# Varying an antibody Fv against a bacterial cytochrome c

Target, cytochrome c from Burkholderiales: MPRFRLRTVRWYGIVLGGGALLLPCAFAQAQTPDPAQLAEGKLLFQKQANPACATCHTLKDAGSTGAIGPNLDDTGPSKDDIRGVLHSGLGAMPQFDDHLSKDQIDALVNYVFWATHPH

Starting antibody Fv: VH: EVQLVQSGAEVKKPGSSVKVSCKASGYTSRIYIDSWVRQAPGQGLEWMGVISPLFRFTNYAQKFQGRVTITADESTSTAYMELSSLRSEDTAVYYCAREIASGGTSKIYWGQGTLVTVSS VL: NFMLTQPHSVSESPGKTVTISCTRSSGSITDNPVQWYQQRPGSAPTTVIYENSKRMSGVPDRFSGSIDSSSNSASLTISGLKTEDEADYYCQSWPFYSNSMVFGGGTKLTVL

Folding the sequences together gives this model.
């Protein structure tokens, strides 16, 4: 499975003999990001962030070919790494927390992670 | 407390190479870049190049392209700068400058400098 | 790339205030954060200001940094000058699209 699938909660035959219905944990497998959030993150990456991420970064899903910063398809950064650099800046890459909302930062983080990892 | 400790002073002959080390300690963030900067006697600061091990890139100033190699060993938190085909105008103090991103800020720390003297 | 231009030297008396300018030749001074470094004679540079106006830990509040978009410049202001402030001062930033550090030419501050 290319997605972060949660581990399926299985009913053990003996365990279910009491007749109580246990709701499966809907989060035993990794959550697929909301398609609307992914679309927002992609648009921020391509155009709406200031500066736009696509100006400096290559990311195949976004159709960007910027070679000034890291090629994101090659680095496969973690969500924590993406969030950390957006929060703090690094070198020529500015921080974004001062002019993007928390929801916009979350959308960027989730989009870049999704686009750079198997799904 | 962040510390960058560089290797000791070196005297080199023209045409040889030098490799300067920079070991960092006192922080836990893995989000950093390491730049190398030199200062000739009585002159200003001159950027030579950069490495980002986490983001897997290097970049060199055009003036040093082909003569400089910057590497890192993340297991020892040590960066290296090697300059080849040395000439007398390469006599300078060489600094590592590390930018560390942590806690919503990005700050630059400096090593103590390494004097490299190139003379026959 | 761009250049950062600083005055070659400035001098002022103890207790007074000095401002060191750092003018960017092309592109906007606001595109990337500006740092200020202090280098005492015979010593390595140390960061005094980062991210335009933030003081490094241990730097007295009489040091301040600012940005002026209309003149496309950064400034380091040192009030209540002390003789220990005598040093070379460098501004530094990055091109919008590069991790190459761009340094100003440096300013020698003399405190008389």
């Amino acid at each position: 499975m290319p997605r972060f699938r949660l581990r399926t909660v299985r009913w053990y035959g003996i365990v279910l003999g009491g007749g109580a219905l246990l709701l499966p944990c809907a989060f035993a497998q990794a959550q697929t990001p909301d398609p609307a959030q992914l679309a927002e993150g992609k648009l921020l990456f391509q155009k709406q962030a200031n500066p736009a991420c696509a100006t400096c970064h290559t990311l195949k899903d976004a159709g960007s070919t910027g070679a000034i910063g890291p090629n994101l398809d090659d680095t496969g950064p973690s969500k924590d790494d993406i969030r950390g650099v957006l929060h703090s800046g690094l070198g020529a890459m500015p921080q974004f927390d001062d002019h993007l909302s928390k929801d916009q930062i979350d959308a960027l983080v989730n989009y870049v992670f999704w686009a750079t990892h198997p799904h | 407390e962040v510390q960058l400790v560089q290797s000791g002073a070196e005297v080199k002959k023209p045409g040889s190479s030098v490799k300067v080390s920079c070991k960092a300690s006192g922080y836990t963030s893995r989000i950093y870049i390491d730049s190398w900067v030199r200062q000739a006697p009585g002159q200003g600061l001159e950027w030579m190049g950069v490495i980002s091990p986490l983001f897997r890139f290097t970049n060199y100033a055009q003036k040093f392209q082909g003569r400089v190699t910057i590497t890192a060993d993340e297991s020892t938190s040590t960066a290296y700068m090697e300059l080849s085909s040395l000439r007398s105008e390469d006599t300078a103090v060489y600094y590592c400058a590390r930018e560390i991103a942590s806690g919503g800020t990005s700050k630059i720390y400096w090593g103590q400098g390494t004097l490299v003297t190139v003379s026959s | 790339n761009f250049m950062l231009t600083q005055p070659h030297s400035v001098s002022e008396s103890p207790g007074k205030t000095v401002t060191i300018s750092c003018t960017r030749s092309s592109g906007s001074i606001t595109d990337n954060p500006v740092q200020w470094y202090q280098q005492r004679p015979g010593s390595a540079p140390t960061t005094v200001i980062y991210e335009n106006s933030k003081r490094m830990s241990g730097v007295p509040d009489r040091f301040s940094g600012s940005i002026d978009s209309s003149s496309n410049s950064a400034s380091l202001t040192i009030s209540g000058l002390k003789t220990e402030d005598e040093a070379d001062y460098y501004c530094q930033s990055w091109p919008f699209y590069s991790n190459s550090m761009v340094f100003g030419g440096g300013t020698k501050l003399t405190v008389l």

The site consisted of target loops and a neighboring helix. Heavy-chain R30 formed a salt bridge with target D81, while heavy-chain F55 and F57 rested on target P70. Heavy-chain CDR-H1 and CDR-H3 gathered around the target stretch from G84 to G91, and the light chain reached target P51, I68, G91 and A92.

No binding was measured; all structures and outcomes here are computed predictions. Residues are numbered sequentially along each chain, without an antibody numbering scheme. Each round was built on, and compared with, the best design so far, called the baseline.

## Round 1: Light-chain W94S

Serine replaced light-chain W94, a CDR-L3 residue that lay against target G91 and A92. The substitution was predicted to hurt binding, and the baseline stood. The serine could not be placed with confidence. Glycine and alanine leave the target backbone accessible to a bulky side chain, and serine was probably too small and polar to cover it.

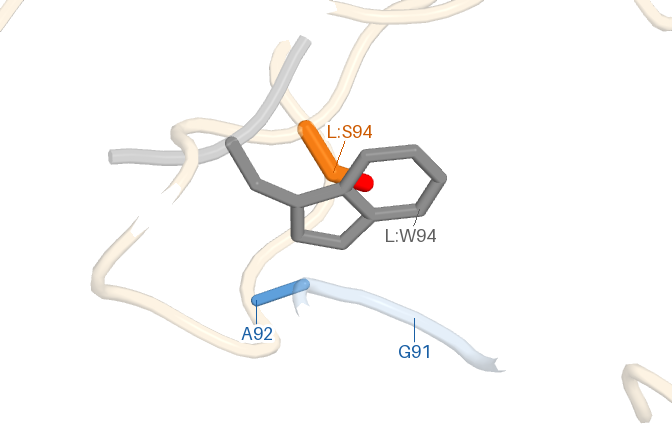
Light-chain W94S beside target G91 and A92, with the old side chain in gray, the new one in orange and target residues in blue. The close-ups each come from a single predicted structure, whose polar contacts are dashed; the text follows the consensus of the predictions, so the two can differ.

## Round 2: Heavy-chain S52D

Heavy-chain S52 in CDR-H2, which had no consistent target contact, became aspartate. The modelled hold on the target was far tighter, and this variant became the baseline.

The aspartate only grazed target L90, but its neighbors gained contacts: heavy-chain F55 with target L72 and P77, and heavy-chain F57 with target G69. Heavy-chain I31 lost its packing against target L90. The aspartate may have acted indirectly, settling CDR-H2 so that its aromatic rings fitted better.

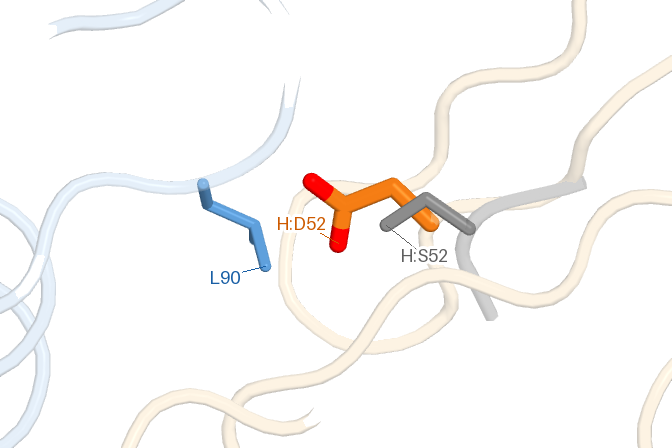
Heavy-chain S52D with target L90.

## Round 3: Heavy-chain Y32A and F55Y

Alanine replaced heavy-chain Y32, which brushed target L90, and tyrosine replaced heavy-chain F55, which nestled among target P70, L72, T75 and P77. Following these substitutions, the predicted complex was far less stable, and neither was kept.

The alanine still brushed target L90, and heavy-chain I31 regained its packing there, but the new tyrosine retained only target P70 and T75. Removing one ring or making the other more polar could each have been costly; this round could not separate them.

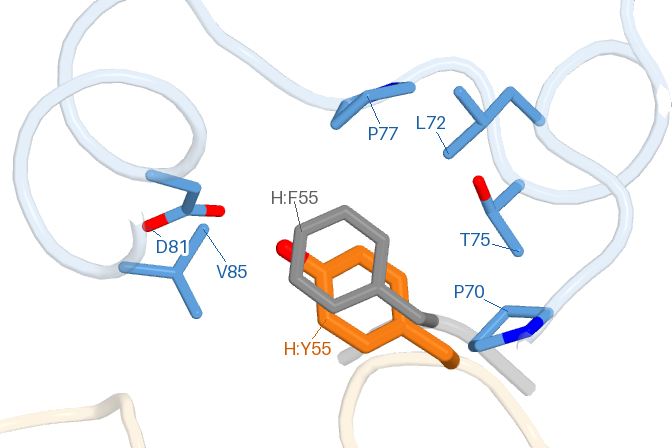
Heavy-chain F55Y with target P70, L72, T75, P77, D81 and V85.

## Round 4: Heavy-chain L54D

Heavy-chain L54 in CDR-H2, which leaned on target D81, was changed to aspartate. Set against the baseline, the variant was predicted to be a far weaker binder and was dropped. The new side chain had no well-defined position. A likely explanation is that it both removed leucine's packing surface and brought a negative charge up to the target's carboxylate.

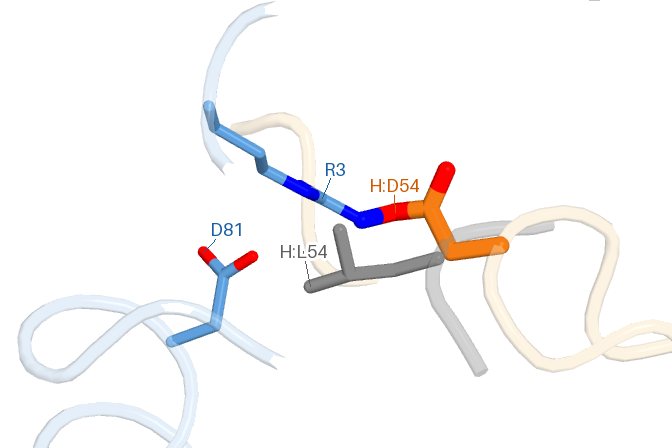
Heavy-chain L54D with target R3 and D81.

## Round 5: Heavy-chain Y32T

Threonine replaced heavy-chain Y32, the CDR-H1 residue at the edge of target L90. When binding was computed, the substitution hurt it, so tyrosine stayed.

Threonine made the same marginal contact, and heavy-chain I31 gained packing against target L90, so the contacts did not explain the loss. The aromatic ring may have supported the antibody's own loop.

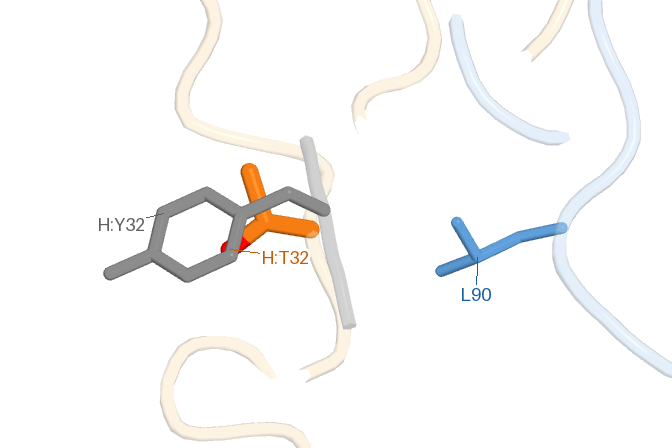
Heavy-chain Y32T with target L90.

## Round 6: Light-chain W94I

Light-chain W94, which covered target G91 and A92, became isoleucine. The predicted hold was neither tighter nor looser, leaving the baseline unchanged. Isoleucine covered the same target residues. Together with the serine result, this suggested that the position needed nonpolar bulk, which did not have to be aromatic.

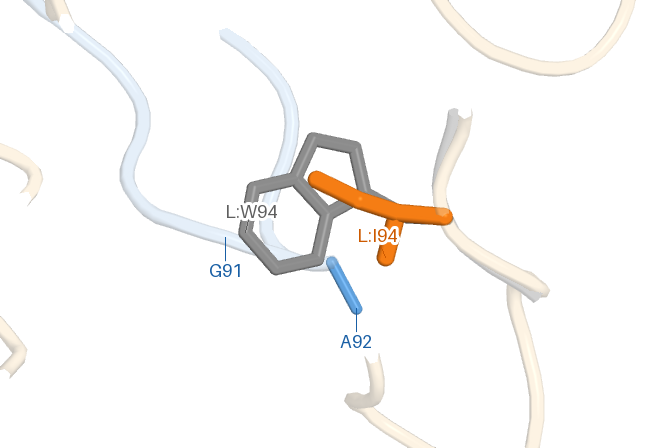
Light-chain W94I with target G91 and A92.

## Round 7: Heavy-chain I33R

Arginine replaced heavy-chain I33, a CDR-H1 residue resting on target L90. Following the substitution, the modelled complex was more stable, and I33R joined S52D in the baseline.

Arginine also lay against target L90, plausibly through the hydrocarbon part of its side chain. Heavy-chain I31 regained target L90, heavy-chain F55 lost target L72, and light-chain N99 moved its hydrogen bond from the backbone of target A92 to that of I68. No new salt bridge appeared, so the gain may have come from this rearrangement.

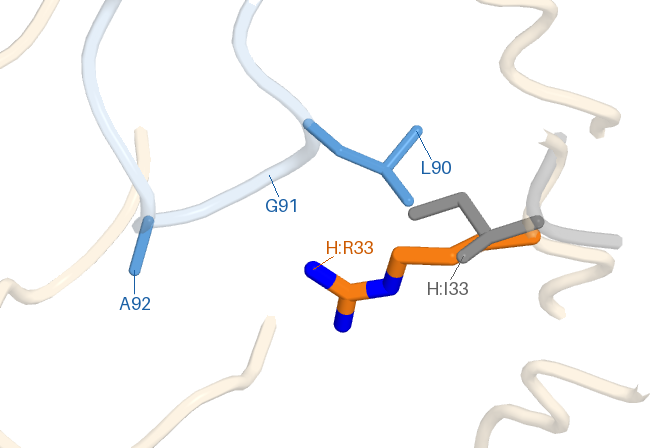
Heavy-chain I33R with target L90, G91 and A92.

## Round 8: Heavy-chain T105N and light-chain S98F

Heavy-chain T105 in CDR-H3, whose backbone hydrogen-bonded to target S88, became asparagine. Light-chain S98 in CDR-L3, which skimmed target I68, became phenylalanine. Set against the baseline, the variant was an equivalent binder in the prediction and was not adopted.

The asparagine lacked the hydrogen bond and only grazed target S88 and Q95, while the phenylalanine still just skimmed target I68. Both substitutions may have been neutral, or their effects may have cancelled.

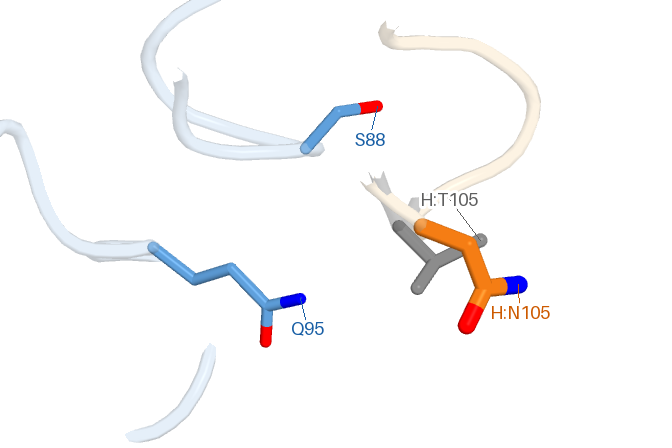
Heavy-chain T105N with target S88 and Q95.

## Round 9: Light-chain N32L

Leucine replaced light-chain N32 in CDR-L1, which had no persistent target contact in this baseline. The substitution neither helped nor hurt predicted binding, so asparagine remained. Leucine settled against target A92 and P94, and light-chain F96 also reached target P94. Extra packing at this patch apparently offered little net benefit.

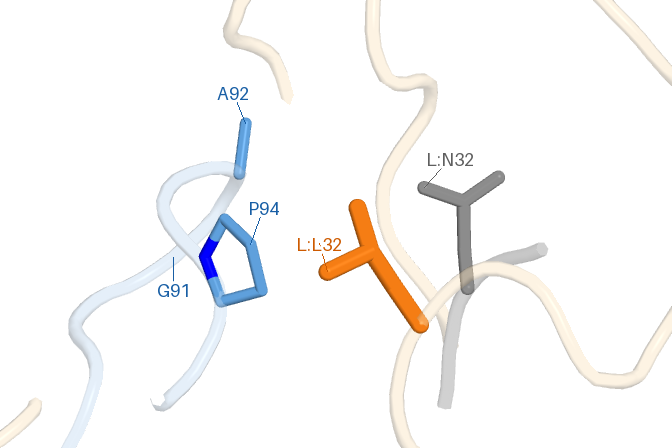
Light-chain N32L with target G91, A92 and P94.

## Round 10: Light-chain F96L and N99F

In CDR-L3, leucine replaced light-chain F96, which sat on target P51. Phenylalanine replaced light-chain N99, which lay against target I68 and hydrogen-bonded to its backbone. The computed hold was far looser, and the pair was discarded.

The leucine made no lasting contact, and the phenylalanine kept the packing without the hydrogen bond. Heavy-chain I31 and F57 lost target L90 and I68, respectively, and light-chain E51 lost a hydrogen bond to target Q95. New packing by light-chain N32 on target A92, and by light-chain Y97 on target P51 and C56, evidently did not compensate. Either substitution, or both, could have been responsible.

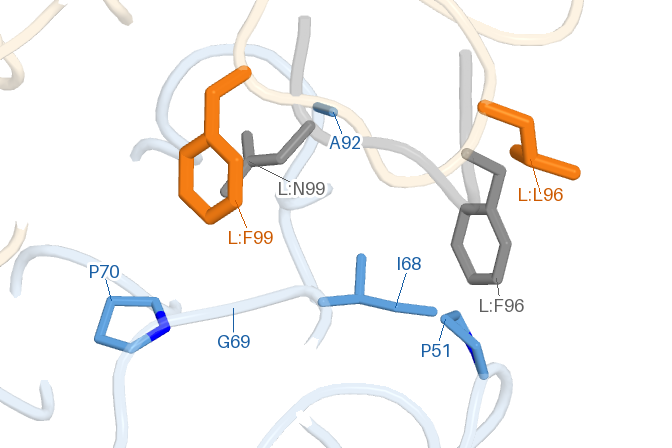
Light-chain N99F and F96L with target P51, I68, G69, P70 and A92.

## Round 11: Heavy-chain Y32F

Heavy-chain Y32, still in glancing contact with target L90, became phenylalanine. Afterward the predicted complex was about equally stable, and the baseline was retained. The glancing contact persisted. Since phenylalanine was tolerated where threonine was not, the ring probably mattered more than the hydroxyl.

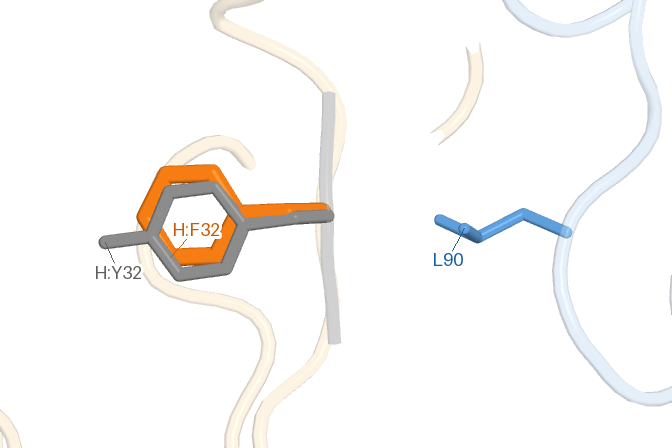
Heavy-chain Y32F with target L90.

## Round 12: Heavy-chain R33I and light-chain P95D

Heavy-chain R33, lying against target L90, reverted to isoleucine, while light-chain P95 in CDR-L3, which lightly touched target A92, became aspartate. The variant was predicted to be a stronger binder than the baseline and took its place.

Isoleucine kept the packing on target L90, and aspartate only brushed target A92. Heavy-chain I31 lost target L90, light-chain E51 lost its hydrogen bond to target Q95, and light-chain Y97 eased away from target I68. These contacts did not explain the gain. However, only P95D distinguished this design from the lower-ranked round 2 baseline, which suggested that the aspartate helped, perhaps by altering the shape of CDR-L3.

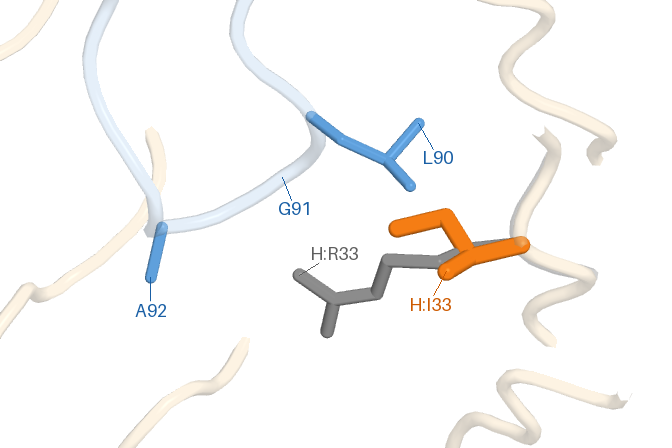
Heavy-chain R33I with target L90, G91 and A92.

## Round 13: Light-chain W94Y

Tyrosine replaced light-chain W94 over target G91 and A92. In the prediction, this neither helped nor hurt binding, and tryptophan was kept. Tyrosine preserved both contacts, as isoleucine had, supporting the idea that several bulky side chains could cover this patch.

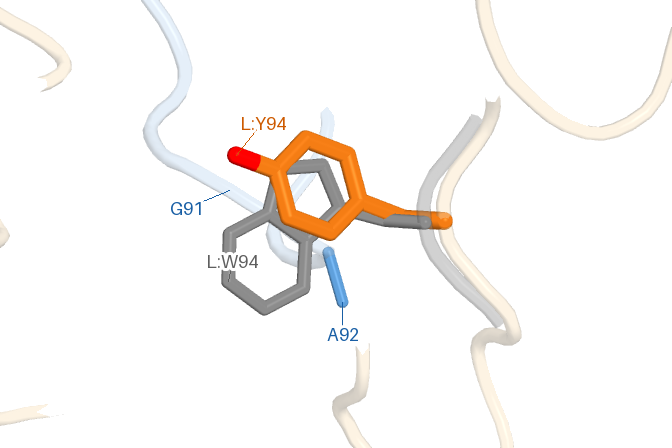
Light-chain W94Y with target G91 and A92.

## Round 14: Light-chain Y97F

Light-chain Y97 in CDR-L3, by now only at the fringe of target I68, became phenylalanine. The expected hold was about as tight as before, so the baseline stood. Phenylalanine stayed at that fringe, and light-chain F96 picked up target T55. The tyrosine hydroxyl seemed to contribute little.

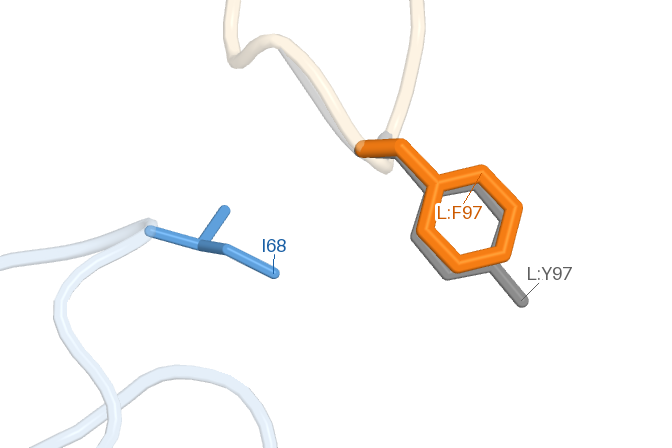
Light-chain Y97F with target I68.

## Round 15: Heavy-chain F55Y

Heavy-chain F55, seated against target P70, L72, T75 and P77, became tyrosine, this time alone. Following the substitution, the modelled complex was less stable, and phenylalanine was retained.

Tyrosine lost target L72 while keeping the other contacts. Heavy-chain L54 also came away from target D81, and the backbone of heavy-chain G104 lost its hydrogen bonds to target H87 and S88. The added hydroxyl probably fitted poorly in this largely nonpolar patch and shifted the surrounding interface, which may also explain part of the loss in round 3.

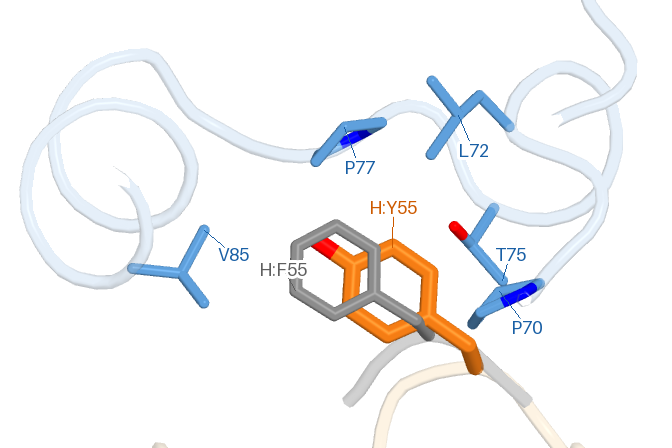
Heavy-chain F55Y with target P70, L72, T75, P77 and V85.

## The resulting design

The best design overall came from round 12. It carried heavy-chain S52D and light-chain P95D, had a confidently modelled interface, and was predicted to bind far better than the start.

Final sequence: VH: EVQLVQSGAEVKKPGSSVKVSCKASGYTSRIYIDSWVRQAPGQGLEWMGVIDPLFRFTNYAQKFQGRVTITADESTSTAYMELSSLRSEDTAVYYCAREIASGGTSKIYWGQGTLVTVSS VL: NFMLTQPHSVSESPGKTVTISCTRSSGSITDNPVQWYQQRPGSAPTTVIYENSKRMSGVPDRFSGSIDSSSNSASLTISGLKTEDEADYYCQSWDFYSNSMVFGGGTKLTVL

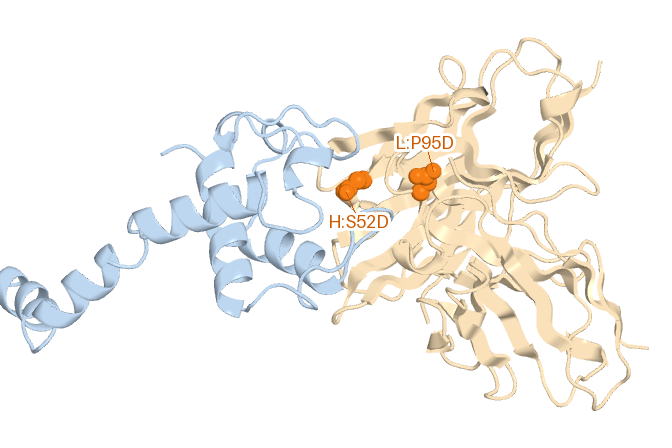
The whole final complex, with the target in pale blue, the binder in pale orange and the side chains of heavy-chain S52D and light-chain P95D as orange spheres.

## What this target wants from a binder

The predictions favored a nonpolar face on CDR-H2: heavy-chain F55 against target P70, L72, T75 and P77, heavy-chain F57 along target I68 to P70, and heavy-chain L54 beside target D81. Target L90 accepted isoleucine or arginine at heavy-chain position 33. Target G91 and A92 called for bulk at light-chain position 94, where tryptophan, isoleucine and tyrosine served about equally.

Polar contacts surrounded this packing in the best model. Heavy-chain R30 paired with target D81, heavy-chain E99 and light-chain N99 hydrogen-bonded to the target backbone at G91 and I68, and the CDR-H3 backbone engaged target H87, S88 and Q95. The predictions also favored residues with little direct contact: aspartate at heavy-chain position 52, an aromatic ring at heavy-chain position 32 and, on less direct evidence, aspartate at light-chain position 95.

They disfavored a negative charge at heavy-chain position 54, a hydroxyl on the ring at heavy-chain position 55, small polar residues at heavy-chain position 32 or light-chain position 94, and the light-chain F96L and N99F combination.